# Editing a nanobody against a cyclophilin TM1367-like protein

The target is a cyclophilin TM1367-like domain-containing protein from the TACK group.

Target sequence: MKRLRVYTKATGFVEIELLYDRNPKTVNAVLRVLPIESMALRWGDEVYFEVPVYIEKENAQEIVEKGDVAYWDTGHCICIFFGPTPATMRDEIRAAEPVNVFGRVIGDPEVFRRVRSGDKIRLELVRS

Starting nanobody, numbered sequentially: EVQLVESGGGLVQAGGSLRLSCVASGIVGSLGHMAWYRQPPGNERDWVATIFRGHGIYADSVKGRFTVSRDNAKNTLYLQMNSLEPEDTATYYCWDERGEIWGQGTLVTVSS

A model of the two together, with the target as the first chain:
């Protein structure tokens, strides 16, 4: 089973498991462009970054779970959710628009609280 | 140094309209993203709208009534507010996401 890892200076390496069953086209599109180097942006308890992926909504959803990693087609961004966002109404985690969830953080997603807008971020395939 | 200055607030009757402006001054080579937040009296700041690459993204409470836009030549973010309701009463703040910078705010009061 393939894994990704994301790196920032604030978090170190954090591994991501791929969720092939939910959004397989999105998984494949992300894999084709790795490694990705970008700049992180914070939006509440979400870190997101622009990626060279240009696909549409697949099995998109607005309500996500802690640790979900998703693709946002409007902005061509990968999003990592670790808690409430500015769009959140109650005890949910809500994306600003429906997103293609394609991965899940392995370990404690709260480490992404250390990331600030402007931080360099890298996404790559884990090699054994 | 980047500075954000909001204007256009005031008193308006329910059902009315206002257009808010947020002028960014200083050195702006921004690829960043800008947003509007509001703070109702006695409450915390709430997200209202974000502009990202020219696309407007809105909180559910304002969808269909508010429109965010940007004039890059003037480094100005706008919020067009239509069909105003008393619950839209708040101090409205401009936010530059990349710089994590707030403006000073502009007060909007919507009377019933």
């Amino acid at each position: 089973m393939k894994r990704l890892r994301v790196y920032t200076k604030a978090t170190g390496f954090v591994e991501i498991e791929l969720l092939y069953d939910r959004n397989p086209k999105t998984v494949n599109a992300v894999l084709r462009v790795l490694p990705i180097e970008s700049m992180a942006l914070r939006w509440g308890d979400e870190v997101y970054f622009e990626v060279p992926v240009y696909i549409e909504k697949e099995n998109a959803q607005e309500i996500v779970e802690k640790g979900d990693v998703a693709y946002w087609d409007t902005g061509h961004c990968i999003c990592i959710f670790f808690g409430p966002t500015p769009a959140t109404m109650r005890d949910e985690i809500r994306a600003a628009e429906p997103v293609n969830v394609f991965g899940r953080v392995i370990g404690d997603p709260e480490v992404f609280r250390r990331v600030r807008s402007g931080d360099k971020i890298r996404l790559e395939l884990v090699r054994s | 140094e980047v500075q954000l200055v909001e204007s256009g607030g005031g008193l308006v009757q329910a059902g009315g309209s206002l257009r808010l402006s947020c002028v960014a001054s200083g050195i702006v080579g921004s690829l960043g993203h800008m947003a509007w937040y509001r703070q109702p009296p006695g409450n915390e700041r709430d997200w209202v709208a974000t502009i990202f690459r020219g696309h407007g993204i809105y909180a559910d409470s304002v969808k269909g009534r508010f429109t965010v836009s940007r004039d890059n030549a003037k480094n100005t973010l706008y919020l067009q507010m239509n069909s105003l309701e008393p619950e839209d009463t708040a101090t409205y703040y401009c936010w530059d996401e990349r710089g994590e910078i707030w403006g000073q705010g502009t007060l909007v009061t919507v009377s019933s």

All structures and effects on binding described here were computed, not measured in experiments.

## CDR3 and the target's M39

The first candidate changed R to L at position 98 and was predicted to bind better. In this CDR3 position, arginine had only grazed the target's S117, whereas leucine packed against the target's M39. A greasy side chain probably suited methionine better than a charged one did. The edit became part of the parent sequence.

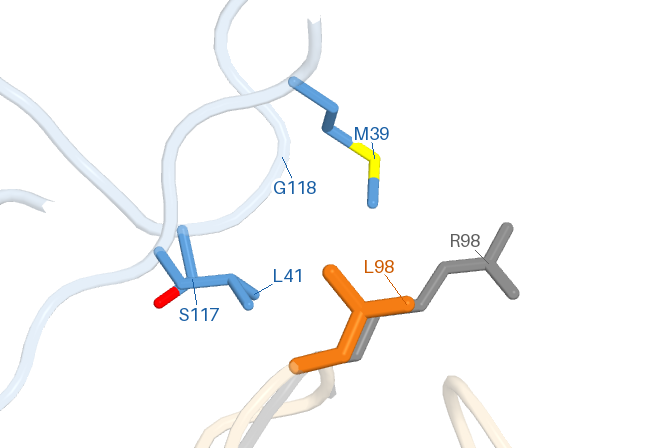
R to L at position 98 near the target's M39 and S117, with the old side chain gray, the new one orange and target residues blue. Only one of the repeated predictions is pictured each time, with dashes for its possible hydrogen bonds; only those that persist from model to model count as bonds in the text.

## The CDR2 contact patch

The next candidate combined F to I at position 52, R to K at 53, I to R at 57 and L to I at 98. It ranked far lower and had no reliable pose. In the parent sequence, F52 had rested against the target's Y48, E50, W72, G75 and C77, while R53 formed a salt bridge to that same E50.

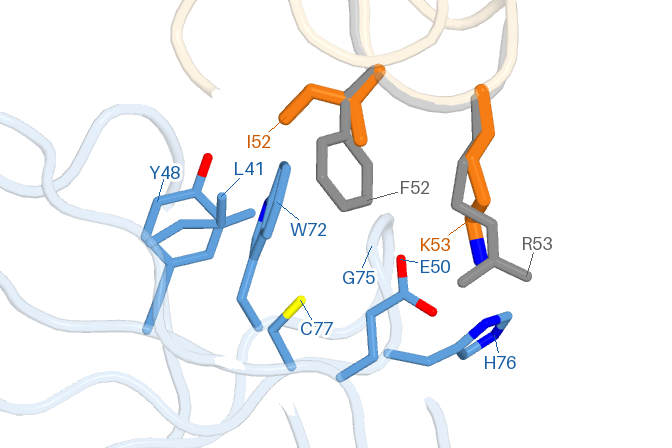
F to I at position 52 and R to K at 53, overlaid on the earlier pose near the target's Y48, E50 and W72.

Changing F to I at position 52, R to N at 53, H to N at 55 and I to F at 57 was also strongly disfavored by the calculation. The binder's H55 had lain against the target's T74, and its I57 against the target's W72, A96 and E97. With so much of CDR2 altered, the model could not place the binder with confidence.

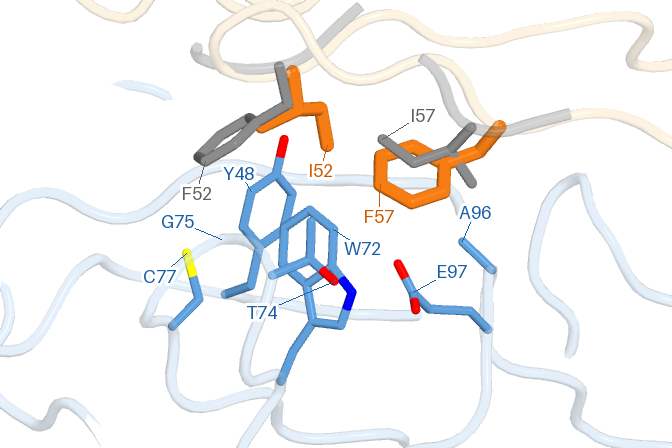
F to I at position 52 and I to F at 57, with the target's Y48, W72, A96 and E97.

Another candidate carried F to H at position 52, R to T at 53, I to V at 57 and E to I at 97, and was predicted to bind far worse. Its pose was uncertain. Threonine could not supply the charge for a salt bridge, nor isoleucine the hydrogen bond from the binder's E97 to the target's Y48, though neither loss was isolated.

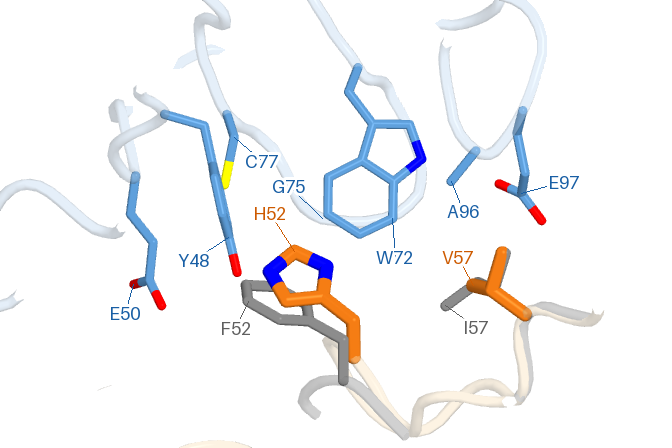
F to H at position 52 and I to V at 57, overlaid on the earlier pose near the target's Y48, W72 and A96.

With F to W at position 52, I to M at 57, E to Y at 97 and L to T at 98, the modelled interface deteriorated sharply. No dependable pose emerged to explain why. Keeping an aromatic ring at binder position 52 was not enough in this company.

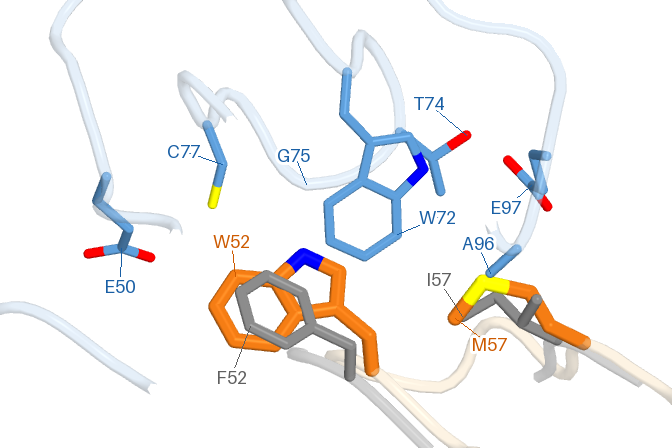
F to W at position 52 and I to M at 57, beside the target's W72, C77 and A96.

## Both loops around the target's Y48

A lone edit, E to N at position 97, ranked higher. Glutamate had packed against the target's Y48 and hydrogen-bonded to it. Asparagine kept that bond and the binder's backbone bond to the target's S117, shifted its packing to L41, and added hydrogen bonds to S117 and the R42 backbone. An amide can both donate and accept hydrogen bonds, which may have helped here. N97 joined the parent sequence.

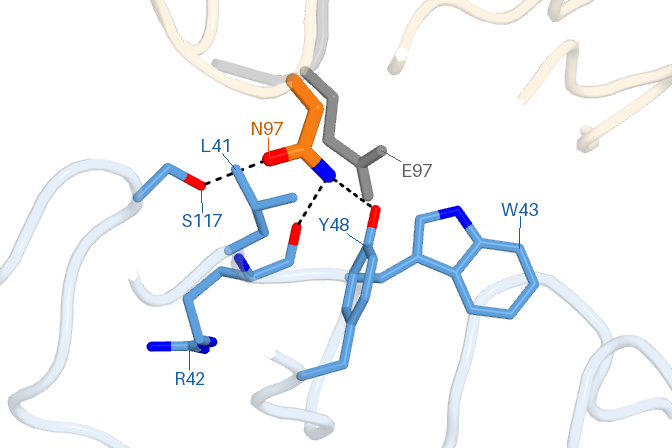
E to N at position 97, among the target's L41, R42, Y48 and S117.

The candidate with F to Q at position 52 was predicted to bind worse. Of phenylalanine's partners on the target, glutamine retained only W72. The binder's R53 also lost its salt bridge to the target's E50, although it gained packing on G75. A flexible, polar side chain seemed a poor substitute for the broad, flat ring.

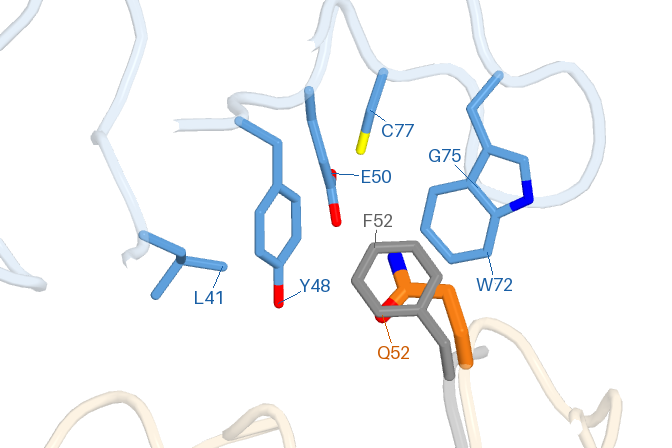
F to Q at position 52, facing the target's Y48, E50, W72 and C77.

T to S at position 50, F to L at 52, N to T at 97 and L to Y at 98 together ranked far lower. Serine, like the threonine it replaced, only brushed the target's W43. The binder's L52 held on to just the target's W72, and T97 lacked asparagine's side-chain hydrogen bonds. These losses probably outweighed new contacts from Y98 to the target's G118 and from R53 to the target's G75 backbone.

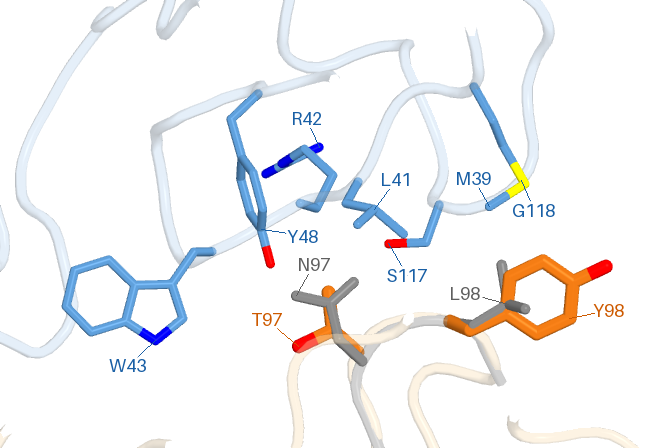
N to T at position 97 and L to Y at 98, with the target's M39, L41, S117 and G118.

## The CDR3 side of the interface

The calculation disfavored L to W at position 98. Tryptophan preserved leucine's packing on the target's M39 and also reached L41 and G118, so the contacts alone did not explain the drop. The bulky ring may simply have fitted less comfortably.

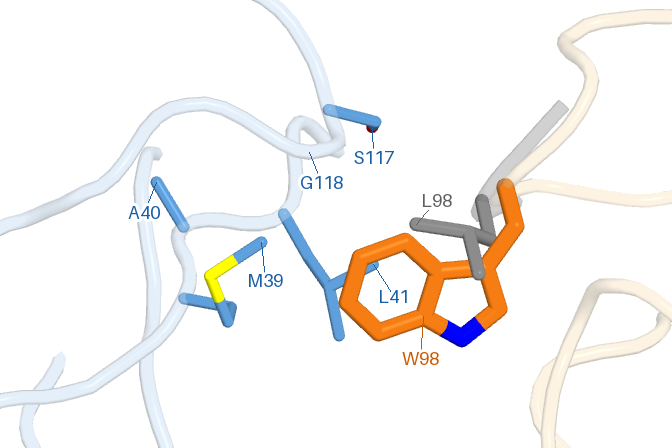
L to W at position 98, next to the target's M39, L41 and G118.

Pairing H to T at position 55 with N to W at 97 gave a candidate predicted to bind much worse, with no trustworthy pose. One edit replaced the residue lying against the target's T74. The other put a large ring where a small amide had bonded to the target's R42, Y48 and S117. Either could have been responsible.

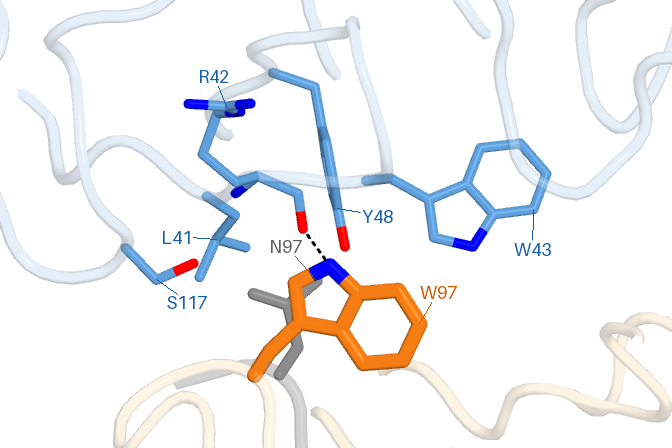
N to W at position 97, near the target's R42, W43, Y48 and S117.

For L to F at position 98 plus E to I at 100, the modelled interface deteriorated greatly. Phenylalanine still packed on the target's M39, but isoleucine made no lasting target contact. The binder's E100 had formed a salt bridge with the target's R116, packed on S117 and hydrogen-bonded to its backbone. Losing this polar anchor was a plausible cause, though it was not tested separately here.

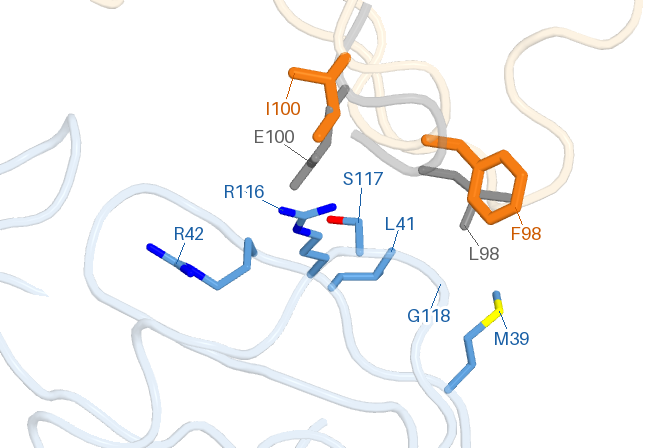
L to F at position 98 and E to I at 100, with the target's M39, R116 and S117.

## Loop positions outside the contact surface

A candidate with S to N at position 30, G to E at 54, G to I at 56 and G to Q at 99 was favored by the calculation. None of these positions touched the target steadily, before or after. Elsewhere, the binder's T50 gained a hydrogen bond to the target's W43, F52 gained packing on L41, and R53 on E50. Meanwhile the binder's I57 lost the target's A96, and N97 lost L41. Replacing flexible glycines may have reshaped the loops, but no single edit could be credited. All were carried into the parent sequence.

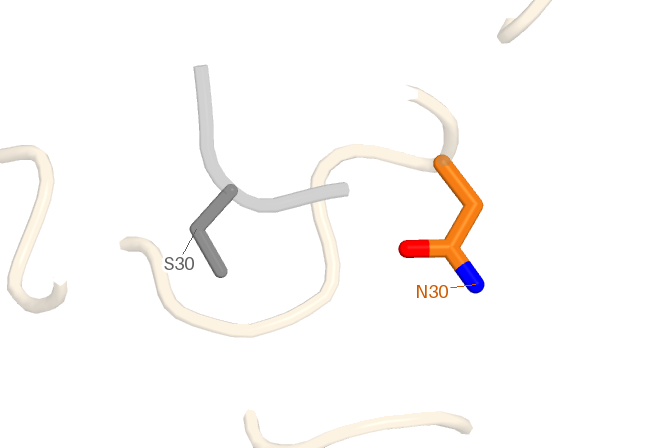
S to N at position 30, with the old binder overlaid on the new pose and no target residue close enough to draw.

## The contacts around Y48 and S117

F to L at position 52 with N to D at 97 ranked much lower. Leucine touched only the target's Y48 and W72. Aspartate, which cannot donate hydrogen bonds as an amide does, kept just the binder's backbone bond to the target's S117. The binder's E100 also lost contacts with the target's R116 and S117, so both loops were affected.

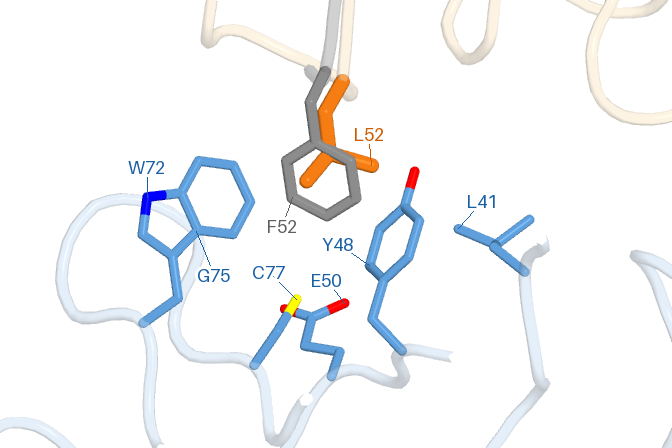
F to L at position 52, beside the target's L41, Y48, W72 and C77.

The combination of F to I at position 52 and L to F at 98 was predicted to bind far worse. Isoleucine likewise reached only the target's Y48 and W72, while F98 stayed against the target's M39. The binder's I57 regained the target's A96, but N97 lost a hydrogen bond to S117. Reduced packing at position 52 was a likely contributor.

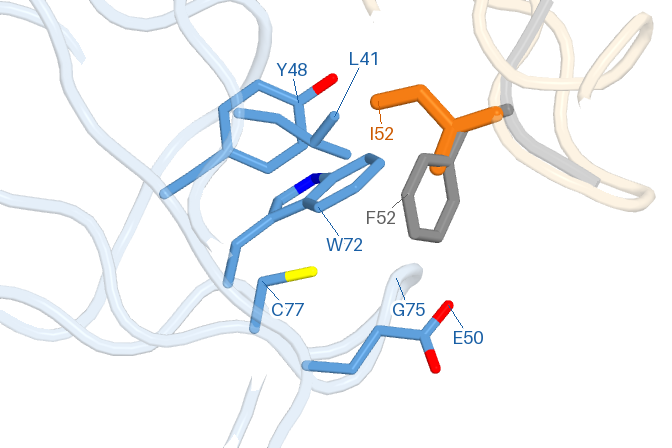
F to I at position 52, with the target's L41, Y48, W72 and C77.

On its own, N to F at position 97 was disfavored. The ring packed against the target's W43 and Y48 but could not make asparagine's side-chain hydrogen bonds. The binder's Y37 gained a hydrogen bond to the target's W43 as T50 lost one, and F52 and E100 each lost some packing. This site appeared to value polar bonding over added bulk.

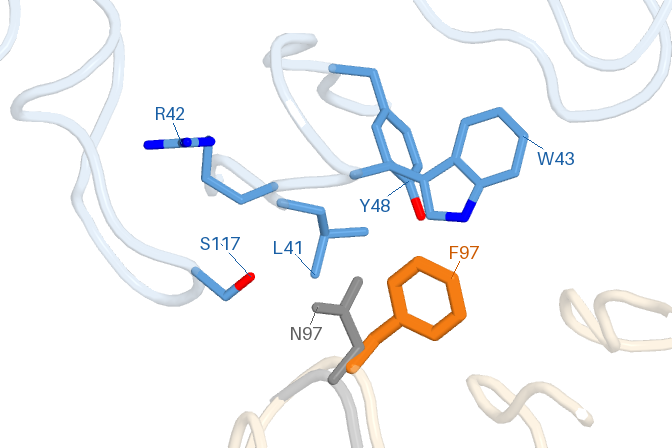
N to F at position 97, among the target's R42, W43, Y48 and S117.

## Charged residues and their neighbors

With R to K at position 53 and N to E at 97, the modelled interface improved, and this candidate became the parent sequence. Lysine preserved arginine's packing and salt bridge with the target's E50. The restored glutamate packed on the target's Y48 and hydrogen-bonded to it, but gave up asparagine's side-chain bonds to R42 and S117. The contacts offered no clear reason for the gain. Since asparagine had earlier outranked glutamate, either lysine supplied the benefit or the preference at position 97 depended on the surrounding loops.

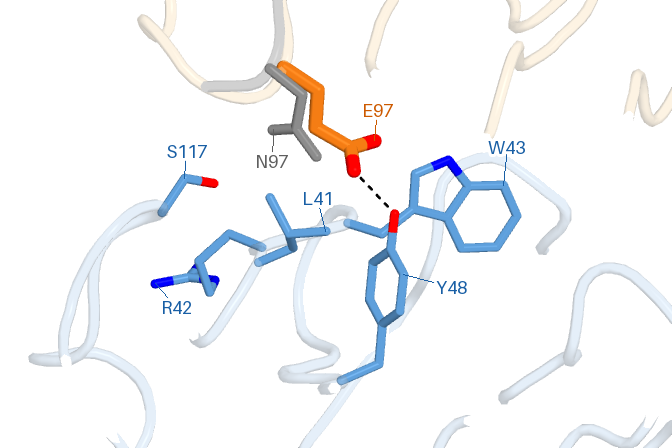
N to E at position 97, near the target's R42, Y48 and S117.

Reversing a charge, E to K at position 100, ranked lower. Lysine kept a hydrogen bond to the target's S117 backbone but lost the salt bridge to R116, as expected for like charges. The binder's E97 also traded the target's Y48 for more contact with S117, and the binder's Y37 lost the target's P86. As with isoleucine earlier, the result suggested that the negative charge mattered.

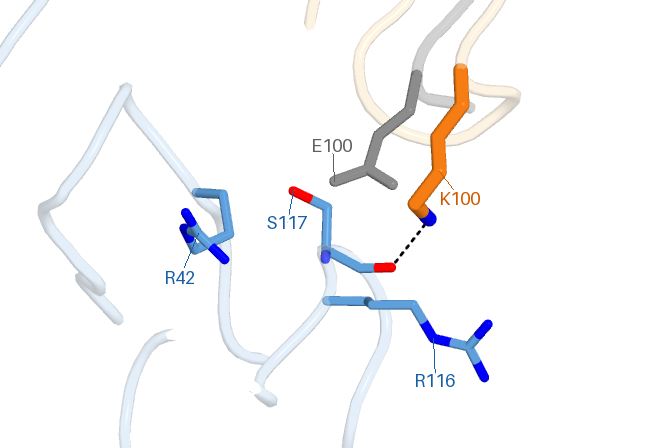
E to K at position 100, with the target's R42, R116 and S117.

The candidate with F to V at position 52 was predicted to bind worse. Valine retained the target's Y48 and W72 but lost L41, E50, G75 and C77, and the binder's K53 stopped packing on E50. This small side chain probably could not span the patch that phenylalanine covered.

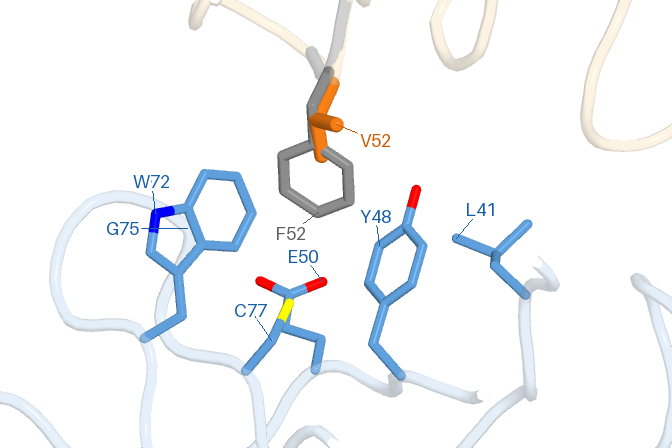
F to V at position 52, facing the target's L41, Y48, E50 and W72.

## What the target wants from a binder

The best design ranked far above the start and had a confidently predicted interface. It carried N30, K53, E54, I56, L98 and Q99, with position 97 back at its original glutamate.

Final sequence: EVQLVESGGGLVQAGGSLRLSCVASGIVGNLGHMAWYRQPPGNERDWVATIFKEHIIYADSVKGRFTVSRDNAKNTLYLQMNSLEPEDTATYYCWDELQEIWGQGTLVTVSS

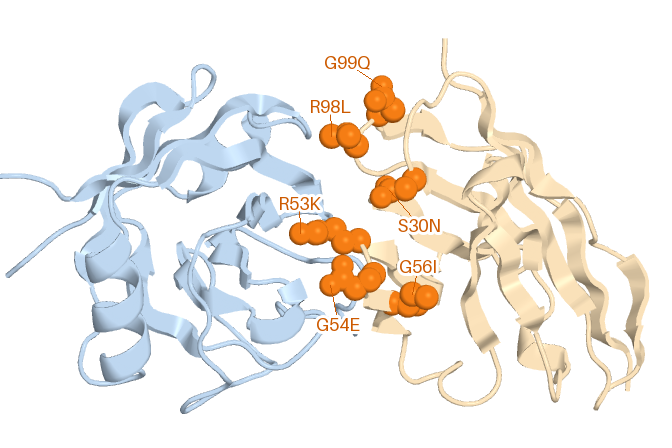
The whole final complex, with the target pale blue, the binder pale orange and side chains that differ from the start as orange spheres.

The predictions favored phenylalanine at binder position 52, spread across the target's L41, Y48, E50, W72, G75 and C77. Every candidate that replaced it ranked lower, although only glutamine and valine were tested alone. They also favored complementary charges: lysine or arginine at binder position 53 for the target's E50, and glutamate at 100 for the target's R116. In CDR3, position 97 did best with glutamate or asparagine hydrogen-bonding to the target's Y48, and position 98 with leucine against the target's M39.

Supporting contacts came from the binder's H33 on the target's L41, Y37 and W47 around P86, T50 on W43, H55 on T74 and I57 on W72, though none was edited in isolation. The calculations argued against smaller or polar residues at binder position 52, phenylalanine at 97, tryptophan at 98, a positive charge at 100, and replacing several contact residues at once.